Nanobody recognition of a DUF4240 protein

The target is a DUF4240 domain-containing protein from Bacteroidota.

Target sequence: MKWYAVRRLVRDRFGKRPDLNAILYLIGINELGMIKDSFEKEEKEDLMHIAICRLFSQDGYFEYQGRDDEGWPHYTTIKPFPKSNLKEQEELIKKRVVQYFEDERLIGE

Starting nanobody, numbered sequentially along the chain: QVQLVESGGGLVQAGGSLRLSCAASGFTGSFFYMAWYRQAPGKEREWVAAITVPLDEKKYADSVKGRFTISRDNAKNTVYLQMNSLKPEDTAVYYCYVRNGRRYWGQGTQVTVSA

Here is the predicted structure of the unmutated complex.
């Protein structure tokens, strides 16, 4: 499964085995594009929210609306995210993370 | 300019119900996190309930579980708090809080529950 390839790539670059939230945070930083020494706790949460919106915009759940004057991405909710248990949501998110890394050419097809 | 306007507060007898609304203007898109806080006289502001936009996860303070329901209307960029089985202890000013990397607070709406 390519999920382990994503985790291995992040581990090799950052020296720690990441959990899903750490990967979502990194995706959020990549989408924000701002270089900053640190983020506050609530900002880190919103970076993970940005990651989810980006990952599921390809499925039509969210639509990108541009950035505000401080560079934060805005998304509009287009349709409700499917109801599912936490395990099913996690697996769906992992699948879209793998797709994101493939689209960014960070791992092999 | 982002503005949040709470409504639906008022005076109600114990056991009654109220529905609070918080409508946002001046913001394009959905907030990532929407919550209700409350502050009783002489007490610290306390978190009551929250909903996240990406996954529609809802969380509640233990003191309100089973009695309060948070929800949102994406088309109106509005968050709601349905408050049932109200108790005198629920008396407070209720504040809307929303976040999209930046944080925004409403002015508050008074809820008074009489015995």
């Amino acid at each position: 499964m390519k999920w382990y390839a994503v985790r291995r790539l992040v581990r090799d670059r950052f020296g720690k085995r990441p959990d899903l939230n750490a990967i979502l945070y990194l995706i959020g930083i990549n989408e924000l594009g701002m270089i900053k020494d640190s983020f506050e706790k609530e900002e880190k949460e919103d970076l993970m929210h940005i990651a989810i919106c980006r990952l599921f915009s390809q499925d039509g759940y969210f639509e990108y609306q541009g950035r505000d004057d401080e560079g934060w991405p805005h998304y509009t909710t287009i349709k409700p995210f499917p109801k599912s248990n936490l395990k099913e949501q996690e697996e769906l998110i992992k699948k879209r993370v793998v797709q994101y890394f493939e689209d960014e050419r960070l791992i092999g097809e | 300019q982002v503005q949040l306007v709470e409504s639906g507060g008022g005076l109600v007898q114990a056991g009654g119900s109220l529905r609070l609304s918080c409508a946002a203007s001046g913001f394009t898109g959905s907030f990532f996190y929407m919550a209700w806080y409350r502050q009783a006289p002489g007490k610290e502001r306390e978190w009551v309930a929250a909903i996240t936009v990406p996954l529609d996860e809802k969380k509640y303070a233990d003191s309100v579980k089973g009695r309060f329901t948070i929800s949102r209307d994406n088309a109106k960029n509005t968050v709601y708090l349905q408050m049932n089985s109200l108790k005198p202890e629920d008396t407070a000013v209720y504040y809307c809080y929303v976040r999209n990397g930046r944080r925004y607070w409403g002015q508050g709406t008074q809820v008074t529950v009489s015995a």

All structures and binding effects described here are predicted by computation, not measured in a laboratory.

The first variant is S30->D/F32->Y/R102->H/R103->K. In the binder's CDR1, S30 hydrogen-bonds to target Y75 and T77, while F32 lies against D46, H49, I50, C53 and Y75. In CDR3, R102 forms salt bridges with target D68, D69 and E70, and R103 with E40 and E42. Predicted binding is stronger, and this variant becomes the incumbent, the best design so far and the base for further mutations. D30 keeps the serine's bonds and adds contact with T76, and Y32 gains a hydrogen bond to the P73 backbone. H102 trades the salt bridges for a hydrogen bond to D68, while K103 retains its ionic partners. The added CDR1 contacts may help, but no mutation is isolated.

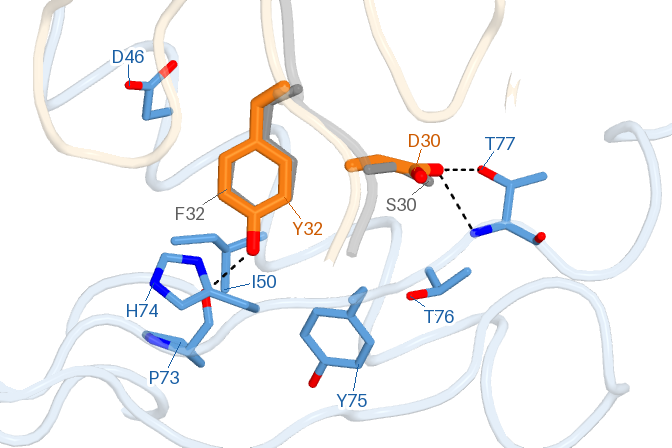
F32->Y and S30->D near target D46, I50 and P73 to T77, with old side chains gray, new ones orange and target residues blue. Here and below, any dashes link polar atoms that lie close in one sampled model; only those that persist from model to model count as bonds in the text.

Next comes T28->S/G29->H/V53->P/R99->Q. Binder T28 rests against target Q65, G29 grazes Y75 and T76, and V53 in CDR2 grazes F62 and T77. R99 in CDR3 pairs with acidic E42, E45 and D46. The result is a large predicted loss, with no reliable placement on the target. Neutral glutamine cannot replace arginine's salt bridges, a plausible cause among several.

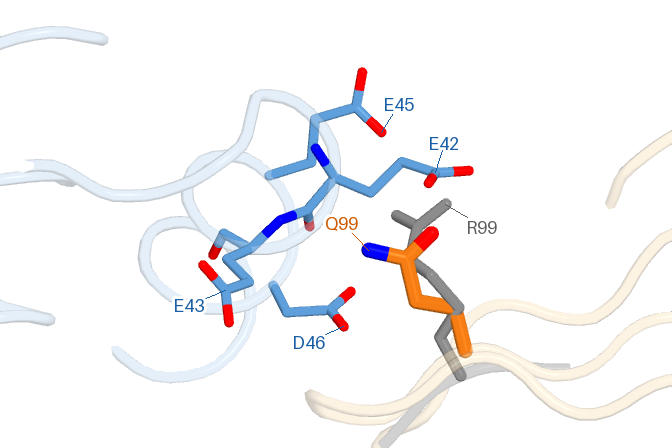
R99->Q beside target E42, E43, E45 and D46, overlaid on the incumbent's pose.

D30->Y/H102->N alters the binder's aspartate beside target Y75 to T77 and its histidine against D68, E70 and W72. Predicted binding is much weaker, and the pose becomes uncertain. A bulky ring may not fit where the CDR1 backbone meets the target strand, and asparagine offers W72 less surface.

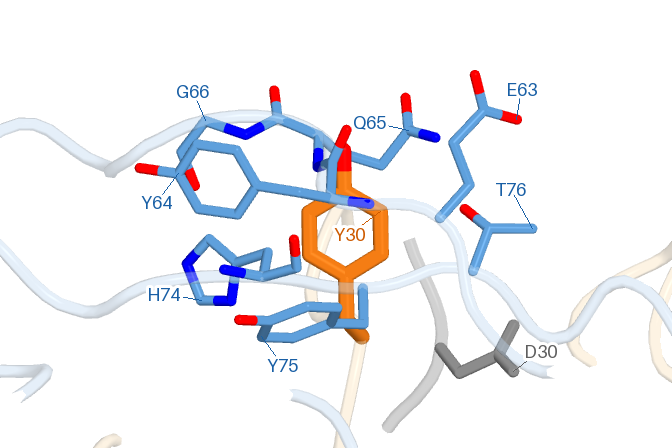
D30->Y near target Q65, H74, Y75 and T76, superposed on the incumbent's pose.

D30->E/P54->V/H102->N/K103->T changes the same two sites along with binder P54, which sits against target H49, I52 and C53, and K103, which pairs with E40 and E42. A large predicted loss follows, without a dependable model of the complex. Glutamate preserves the charge at 30 but lengthens its reach, valine relaxes proline's backbone constraint, and threonine removes a positive charge. Any of these could contribute.

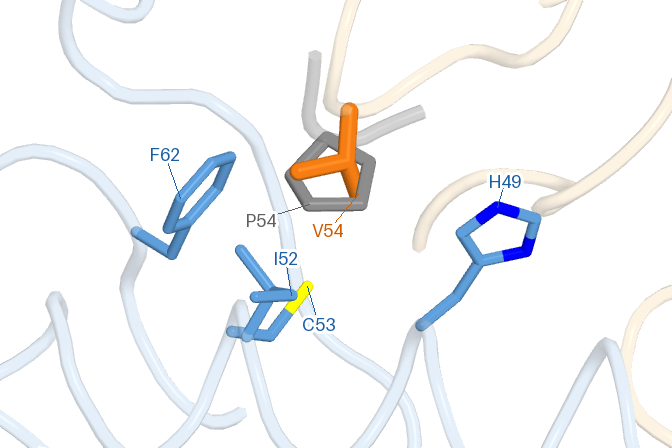
P54->V with target H49, I52, C53 and F62.

In F27->L/D30->L/Y33->D/G101->V, the binder residues replaced are F27 against target H74, D30 along the Y75 strand, Y33 at the fringe of D46, and G101, whose backbone bonds to D46. Predicted binding falls sharply and no arrangement is convincing. Leucine at 30 cannot make side-chain hydrogen bonds, and aspartate at 33 would bring like charge toward D46.

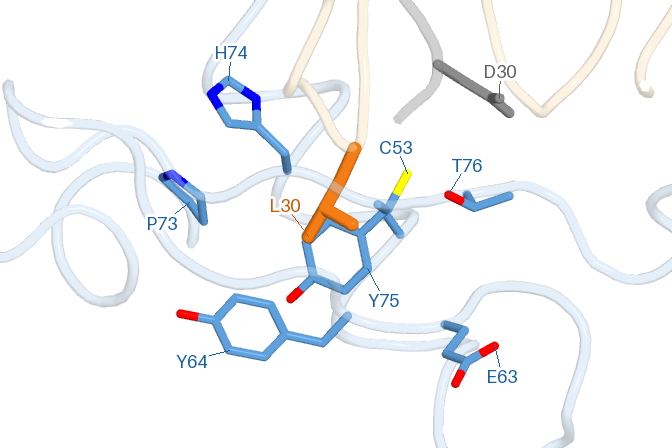
D30->L near target P73, H74, Y75 and T76, placed on the incumbent's pose.

G29->A/Y32->F/T52->N/N100->Y involves binder G29 near target Y75 and T76, Y32 with its bond to the P73 backbone, T52 against H49, and N100 against H74. The variant is predicted to bind much more weakly. A29 reaches Q65 and H74, N52 hydrogen-bonds to H49, and Y100 still meets H74. F32 gains a backbone bond to H49 but lacks the P73 bond, and H102 loses its bond to D68. The new contacts apparently fail to compensate.

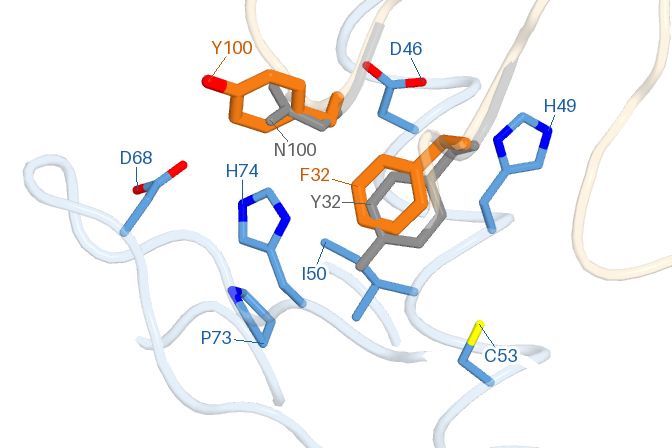
Y32->F and N100->Y among target D46, H49, I50, P73 and H74.

The variant T28->S/D30->S/Y97->N/H102->Y edits binder residues that contact, respectively, target Q65, the Y75 strand, E42, and the D68 to W72 region. The predicted loss is large and the binding mode unresolved. Serine at 30 bonded to the strand in the starting design, so suspicion falls more on the others, such as shortening Y97, which hydrogen-bonds to E42.

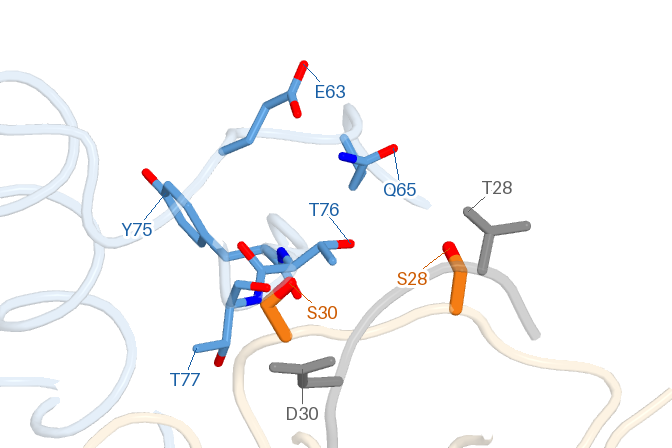
D30->S and T28->S near target Q65, Y75, T76 and T77, overlaid on the incumbent's pose.

N100->Y/H102->R is confined to CDR3, where N100 touches target H74 and H102 bonds to D68 beside E70 and W72. Predicted binding is far weaker, with no trustworthy pose. Arginine at 102 suited this acidic patch in the starting design, whereas Y100 has now appeared in two heavy losses, making the tyrosine the likelier problem.

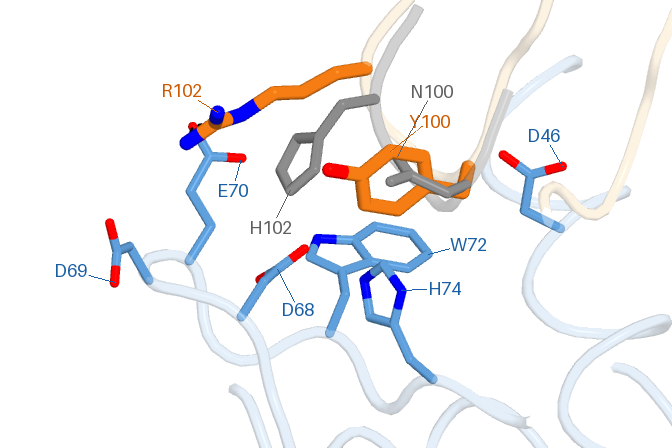
N100->Y and H102->R with target D68, D69, E70, W72 and H74.

T52->F/N100->S replaces the binder's threonine against target H49 and its asparagine against H74. This gives a predicted loss. F52 maintains contact with H49, but S100 only brushes H74 and its neighbors. Serine may be too short to hold that contact, though a cost from the phenylalanine cannot be excluded.

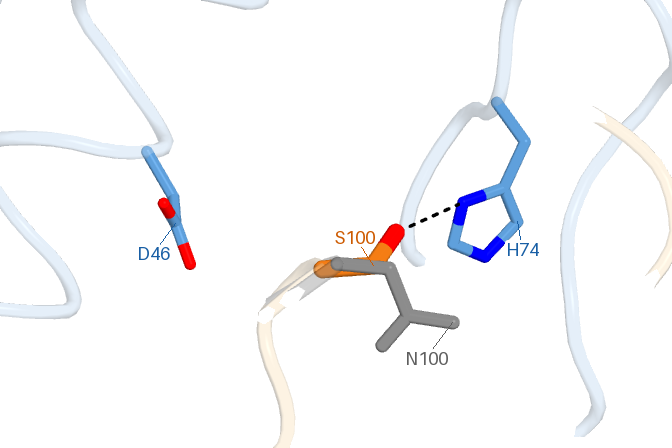
N100->S near target D46 and H74.

Y33->Q/T52->L changes binder Y33, which scarcely reaches target D46, and again T52 beside H49. The pair brings a predicted gain and becomes the incumbent. Q33 hydrogen-bonds to D46 and the E42 backbone, while L52 lies against E45. Binder Y32 shifts from C53 toward W72 and H74, V53 takes over contact with H49 from P54, and F27 leaves H74. Glutamine's flexible amide plausibly suits this acidic helix better than a rigid ring, although leucine may share the credit.

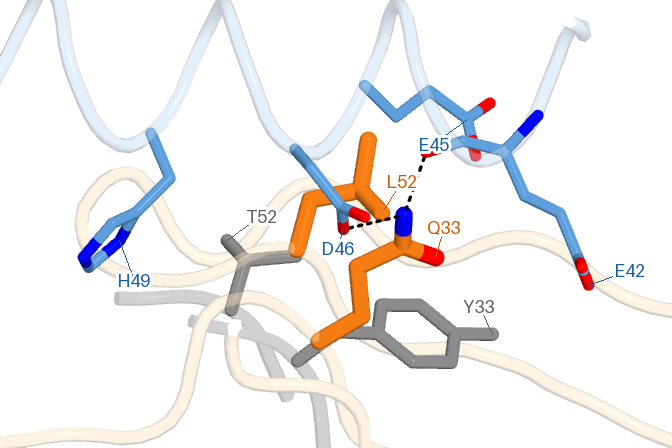
Y33->Q and T52->L beside target E42, E45, D46 and H49.

In L55->R/G101->S, the starting points are a CDR2 leucine against target I52, F81 and Q89 and a CDR3 glycine that now just skims W72. Predicted binding weakens. R55 extends to L86 and I93 and hydrogen-bonds to Q89 and the L86 backbone. S101 bonds to D68, but binder H102 loses its own bond there, and P54 shifts from C53 to F81. Placing a charge among largely nonpolar residues may cost more than the new bonds return.

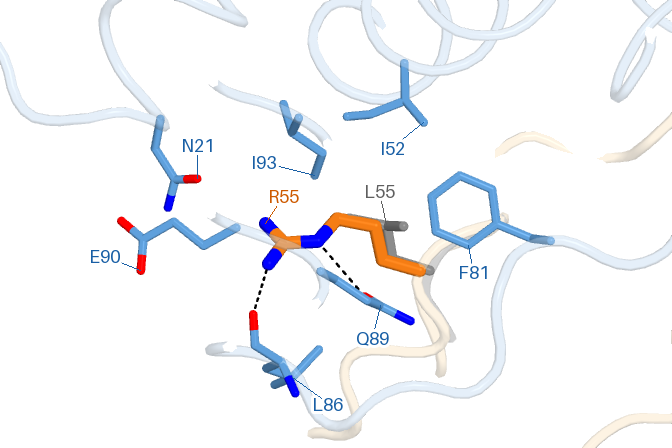
L55->R with target I52, F81, L86, Q89 and I93.

F31->L/K58->I concerns binder F31 in CDR1, only marginally in contact with target H49, and K58 in CDR2, which has no lasting target contact. Predicted binding improves, and both mutations pass into the incumbent. L31 remains peripheral and I58 makes no persistent contact, so the interface contacts do not explain the gain.

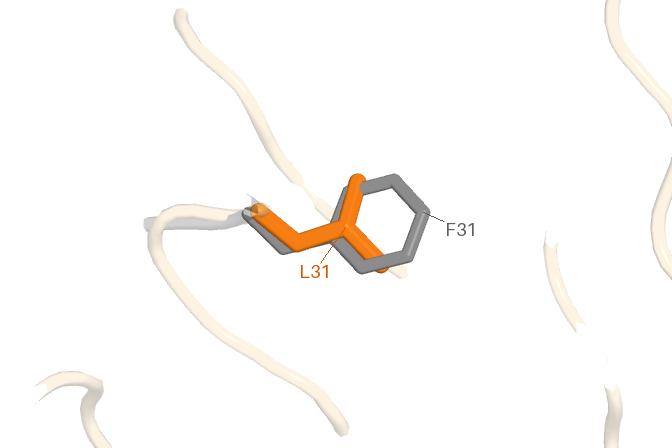
F31->L, with no target residue close enough to be drawn.

D30->Y/L55->I modifies the binder's contact with target Y75 to T77 and its leucine against I52, F81 and Q89. Predicted binding drops steeply, leaving the orientation in doubt. This second loss with Y30, alongside a different partner mutation, strengthens the inference that the site cannot accommodate a ring.

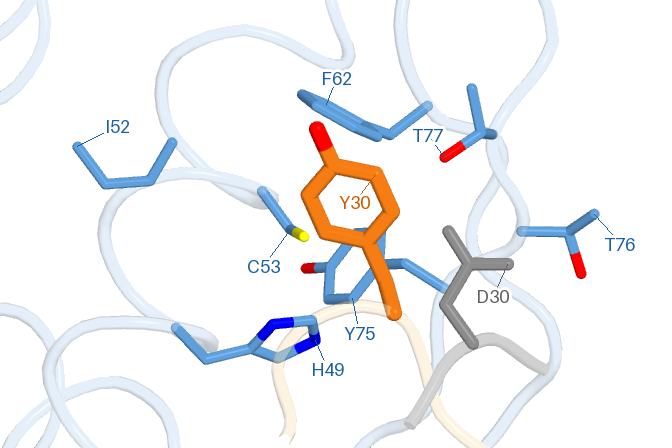
D30->Y near target F62, Y75, T76 and T77, superposed on the incumbent's pose.

Y32->S/P54->L/R99->H/H102->R removes binder Y32 from between the target's D46 helix and its W72 to H74 strand. It also replaces P54 against I52, C53 and F62, R99 paired with E42 and D46, and H102 beside D68. The predicted loss is severe, and no pose is well supported. Serine probably leaves the tyrosine's space unfilled, while mostly neutral histidine is a poor substitute for arginine's charge.

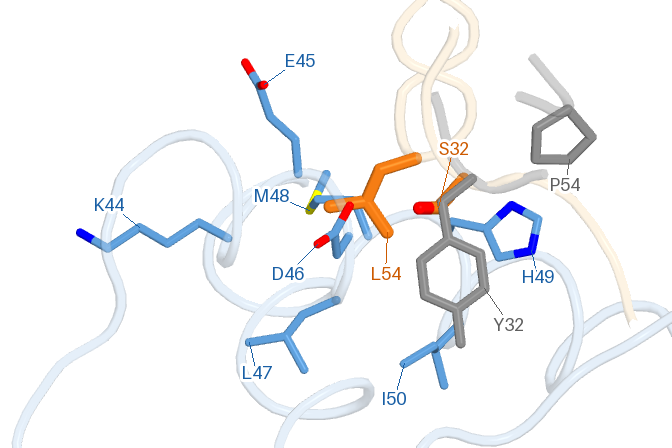
Y32->S and P54->L along target residues K44 to I50, overlaid on the incumbent's pose.

With V53->T/H102->R, the binder changes a valine that touches target H49 and bonds to it through the backbone, plus the histidine against D68, E70 and W72. Predicted binding is essentially unchanged, and the incumbent stays. T53 keeps the backbone bond and adds a side-chain bond to H49. R102 forms salt bridges with D69 and E70 but gives up the D68 bond and W72 contact. Both exchanges seem tolerable, unless opposing effects cancel.

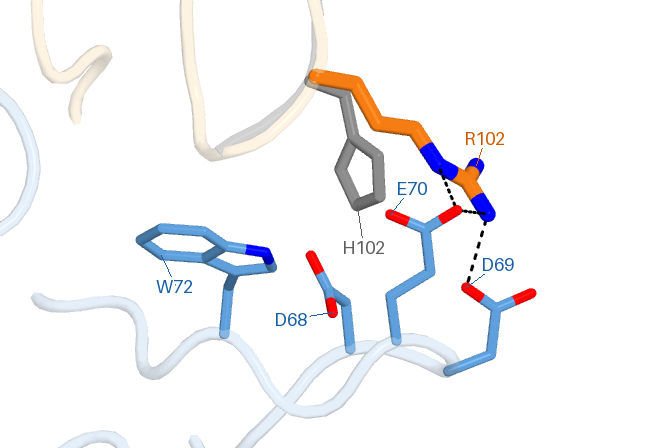
H102->R facing target D68, D69, E70 and W72.

D30->Q/Y32->T/L55->I/D56->Q replaces binder D30 at the Y75 strand, Y32 between helix and strand, L55 against F81 and its neighbors, and D56, which grazes target K83. Much weaker binding is predicted, with no credible docking arrangement. A longer residue at 30 and a smaller one at 32 both echo earlier losses, though their shares cannot be separated.

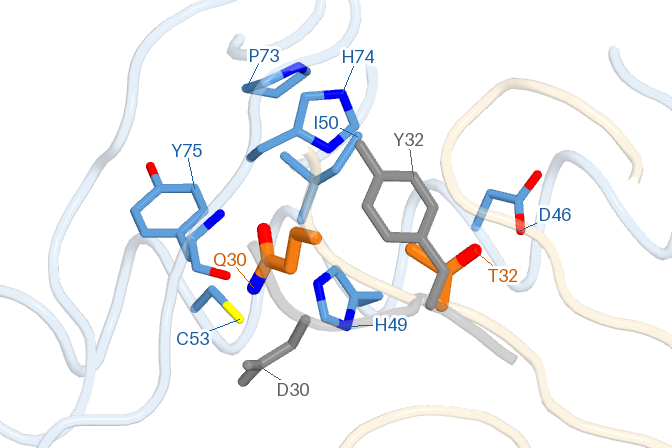
Y32->T and D30->Q near target D46, H49, I50, H74 and Y75, placed on the incumbent's pose.

Y32->P/V53->P/N100->G/G101->N spans all the CDR loops. Binder Y32 bonds to target P73, V53 to H49, N100 touches H74, and G101 lies loosely near D46 and W72. The outcome is a heavy predicted loss and an indeterminate pose. Proline restricts the backbone and lacks an amide hydrogen, so it may distort both loops, and at 32 it also removes the aromatic ring.

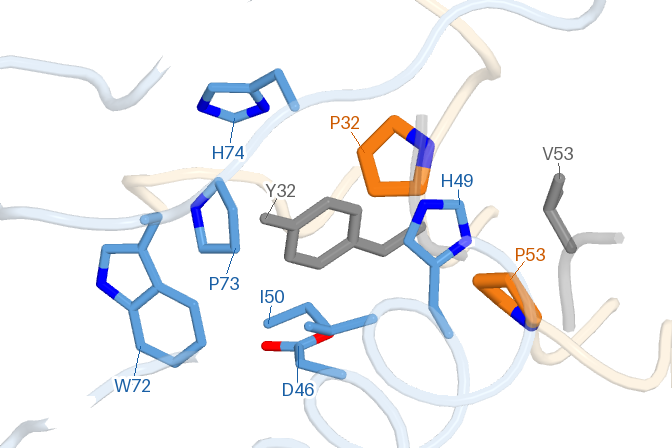
Y32->P and V53->P near target D46, H49, I50, W72 and P73, overlaid on the incumbent's pose.

P54->M/N100->T exchanges the binder's proline against target I52, C53 and F62 and its asparagine against H74. Predicted binding is substantially weaker. M54 meets H49 and I52, while T100 only skims H74. Binder G101 gains a backbone bond to D46, but Q33 loses its bond to E42, V53 its bond to H49, and L52 its contact with E45. These scattered changes suggest that proline helps position CDR2, although the threonine may also matter.

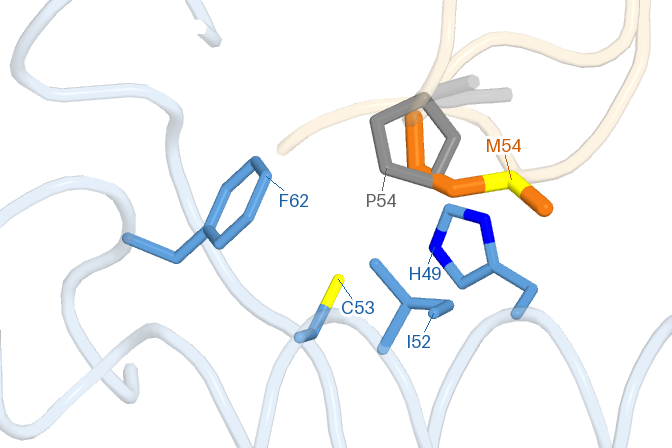
P54->M beside target H49, I52, C53 and F62.

Y32->L/L52->S shrinks both the binder's tyrosine between helix and strand and its leucine against target E45. The variant shows a predicted loss. L32 retains D46 and I50 but no longer engages H49 or W72 to H74, and S52 hardly reaches H49. Binder Q33 loses its hydrogen bonds. Salt bridges from R99 to E45 and K103 to E40, and a G101 bond to D46, apparently do not offset the poorer fit.

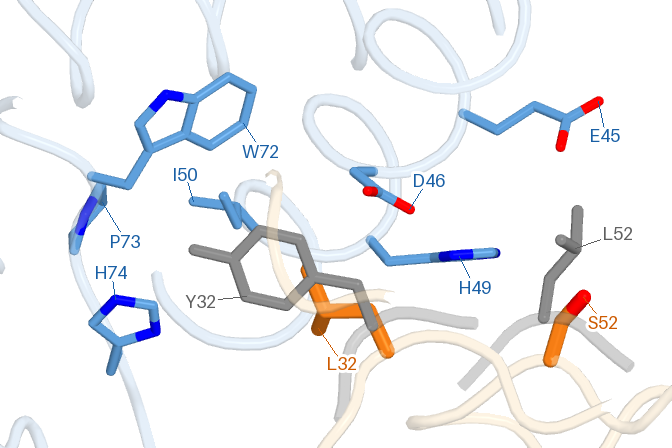
Y32->L and L52->S with target E45, D46, H49, I50, W72 and H74.

The best design overall carries S30->D/F31->L/F32->Y/Y33->Q/T52->L/K58->I/R102->H/R103->K. Its modelled interface is confident, and its predicted binding is much stronger than that of the starting nanobody.

Final sequence: QVQLVESGGGLVQAGGSLRLSCAASGFTGDLYQMAWYRQAPGKEREWVAAILVPLDEIKYADSVKGRFTISRDNAKNTVYLQMNSLKPEDTAVYYCYVRNGHKYWGQGTQVTVSA

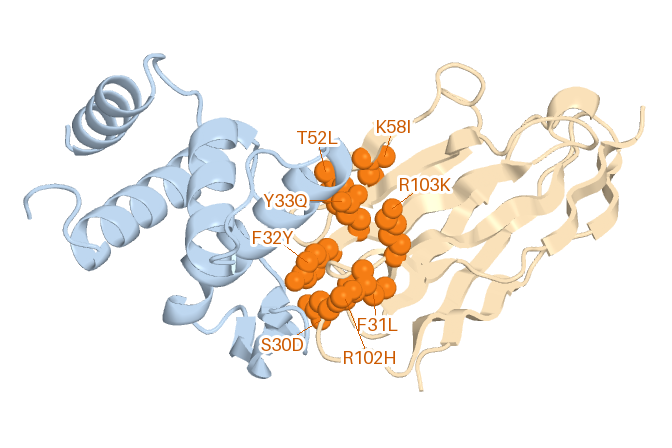
The final complex, with the target pale blue, the binder pale orange and side chains that differ from the start shown as orange spheres.

The predictions favor a binder that spans the target's E42 to C53 helix and the neighboring W72 to T77 strand. Binder position 30 calls for a short polar residue, aspartate or serine, to bond along that strand. Position 32 calls for an aromatic ring, preferably a tyrosine that reaches the P73 backbone. The acidic face of the helix is well matched by hydrogen-bond donors at Q33 and Y97 and positive charge at R99, with binder K59 also pairing with E45, despite lying near target K41.

In CDR2, the favored arrangement is leucine at 52 against E45, valine or threonine at 53 against H49, and proline and leucine at 54 and 55 over the nonpolar patch of I52, C53, F62 and F81. In CDR3, it is asparagine at 100 beside H74 and histidine or arginine at 102 facing the acidic D68 to E70 segment.

Predicted losses accompany longer or bulkier residues at 30, nonaromatic residues at 32, proline at 53, loss of the arginine at 99, and every replacement tried at 54, 55, 100 and 101. Because all these mutations came in combinations, the preferences are inferences from patterns. Added hydrogen bonds or salt bridges do not guarantee a predicted gain, particularly when existing contacts are displaced.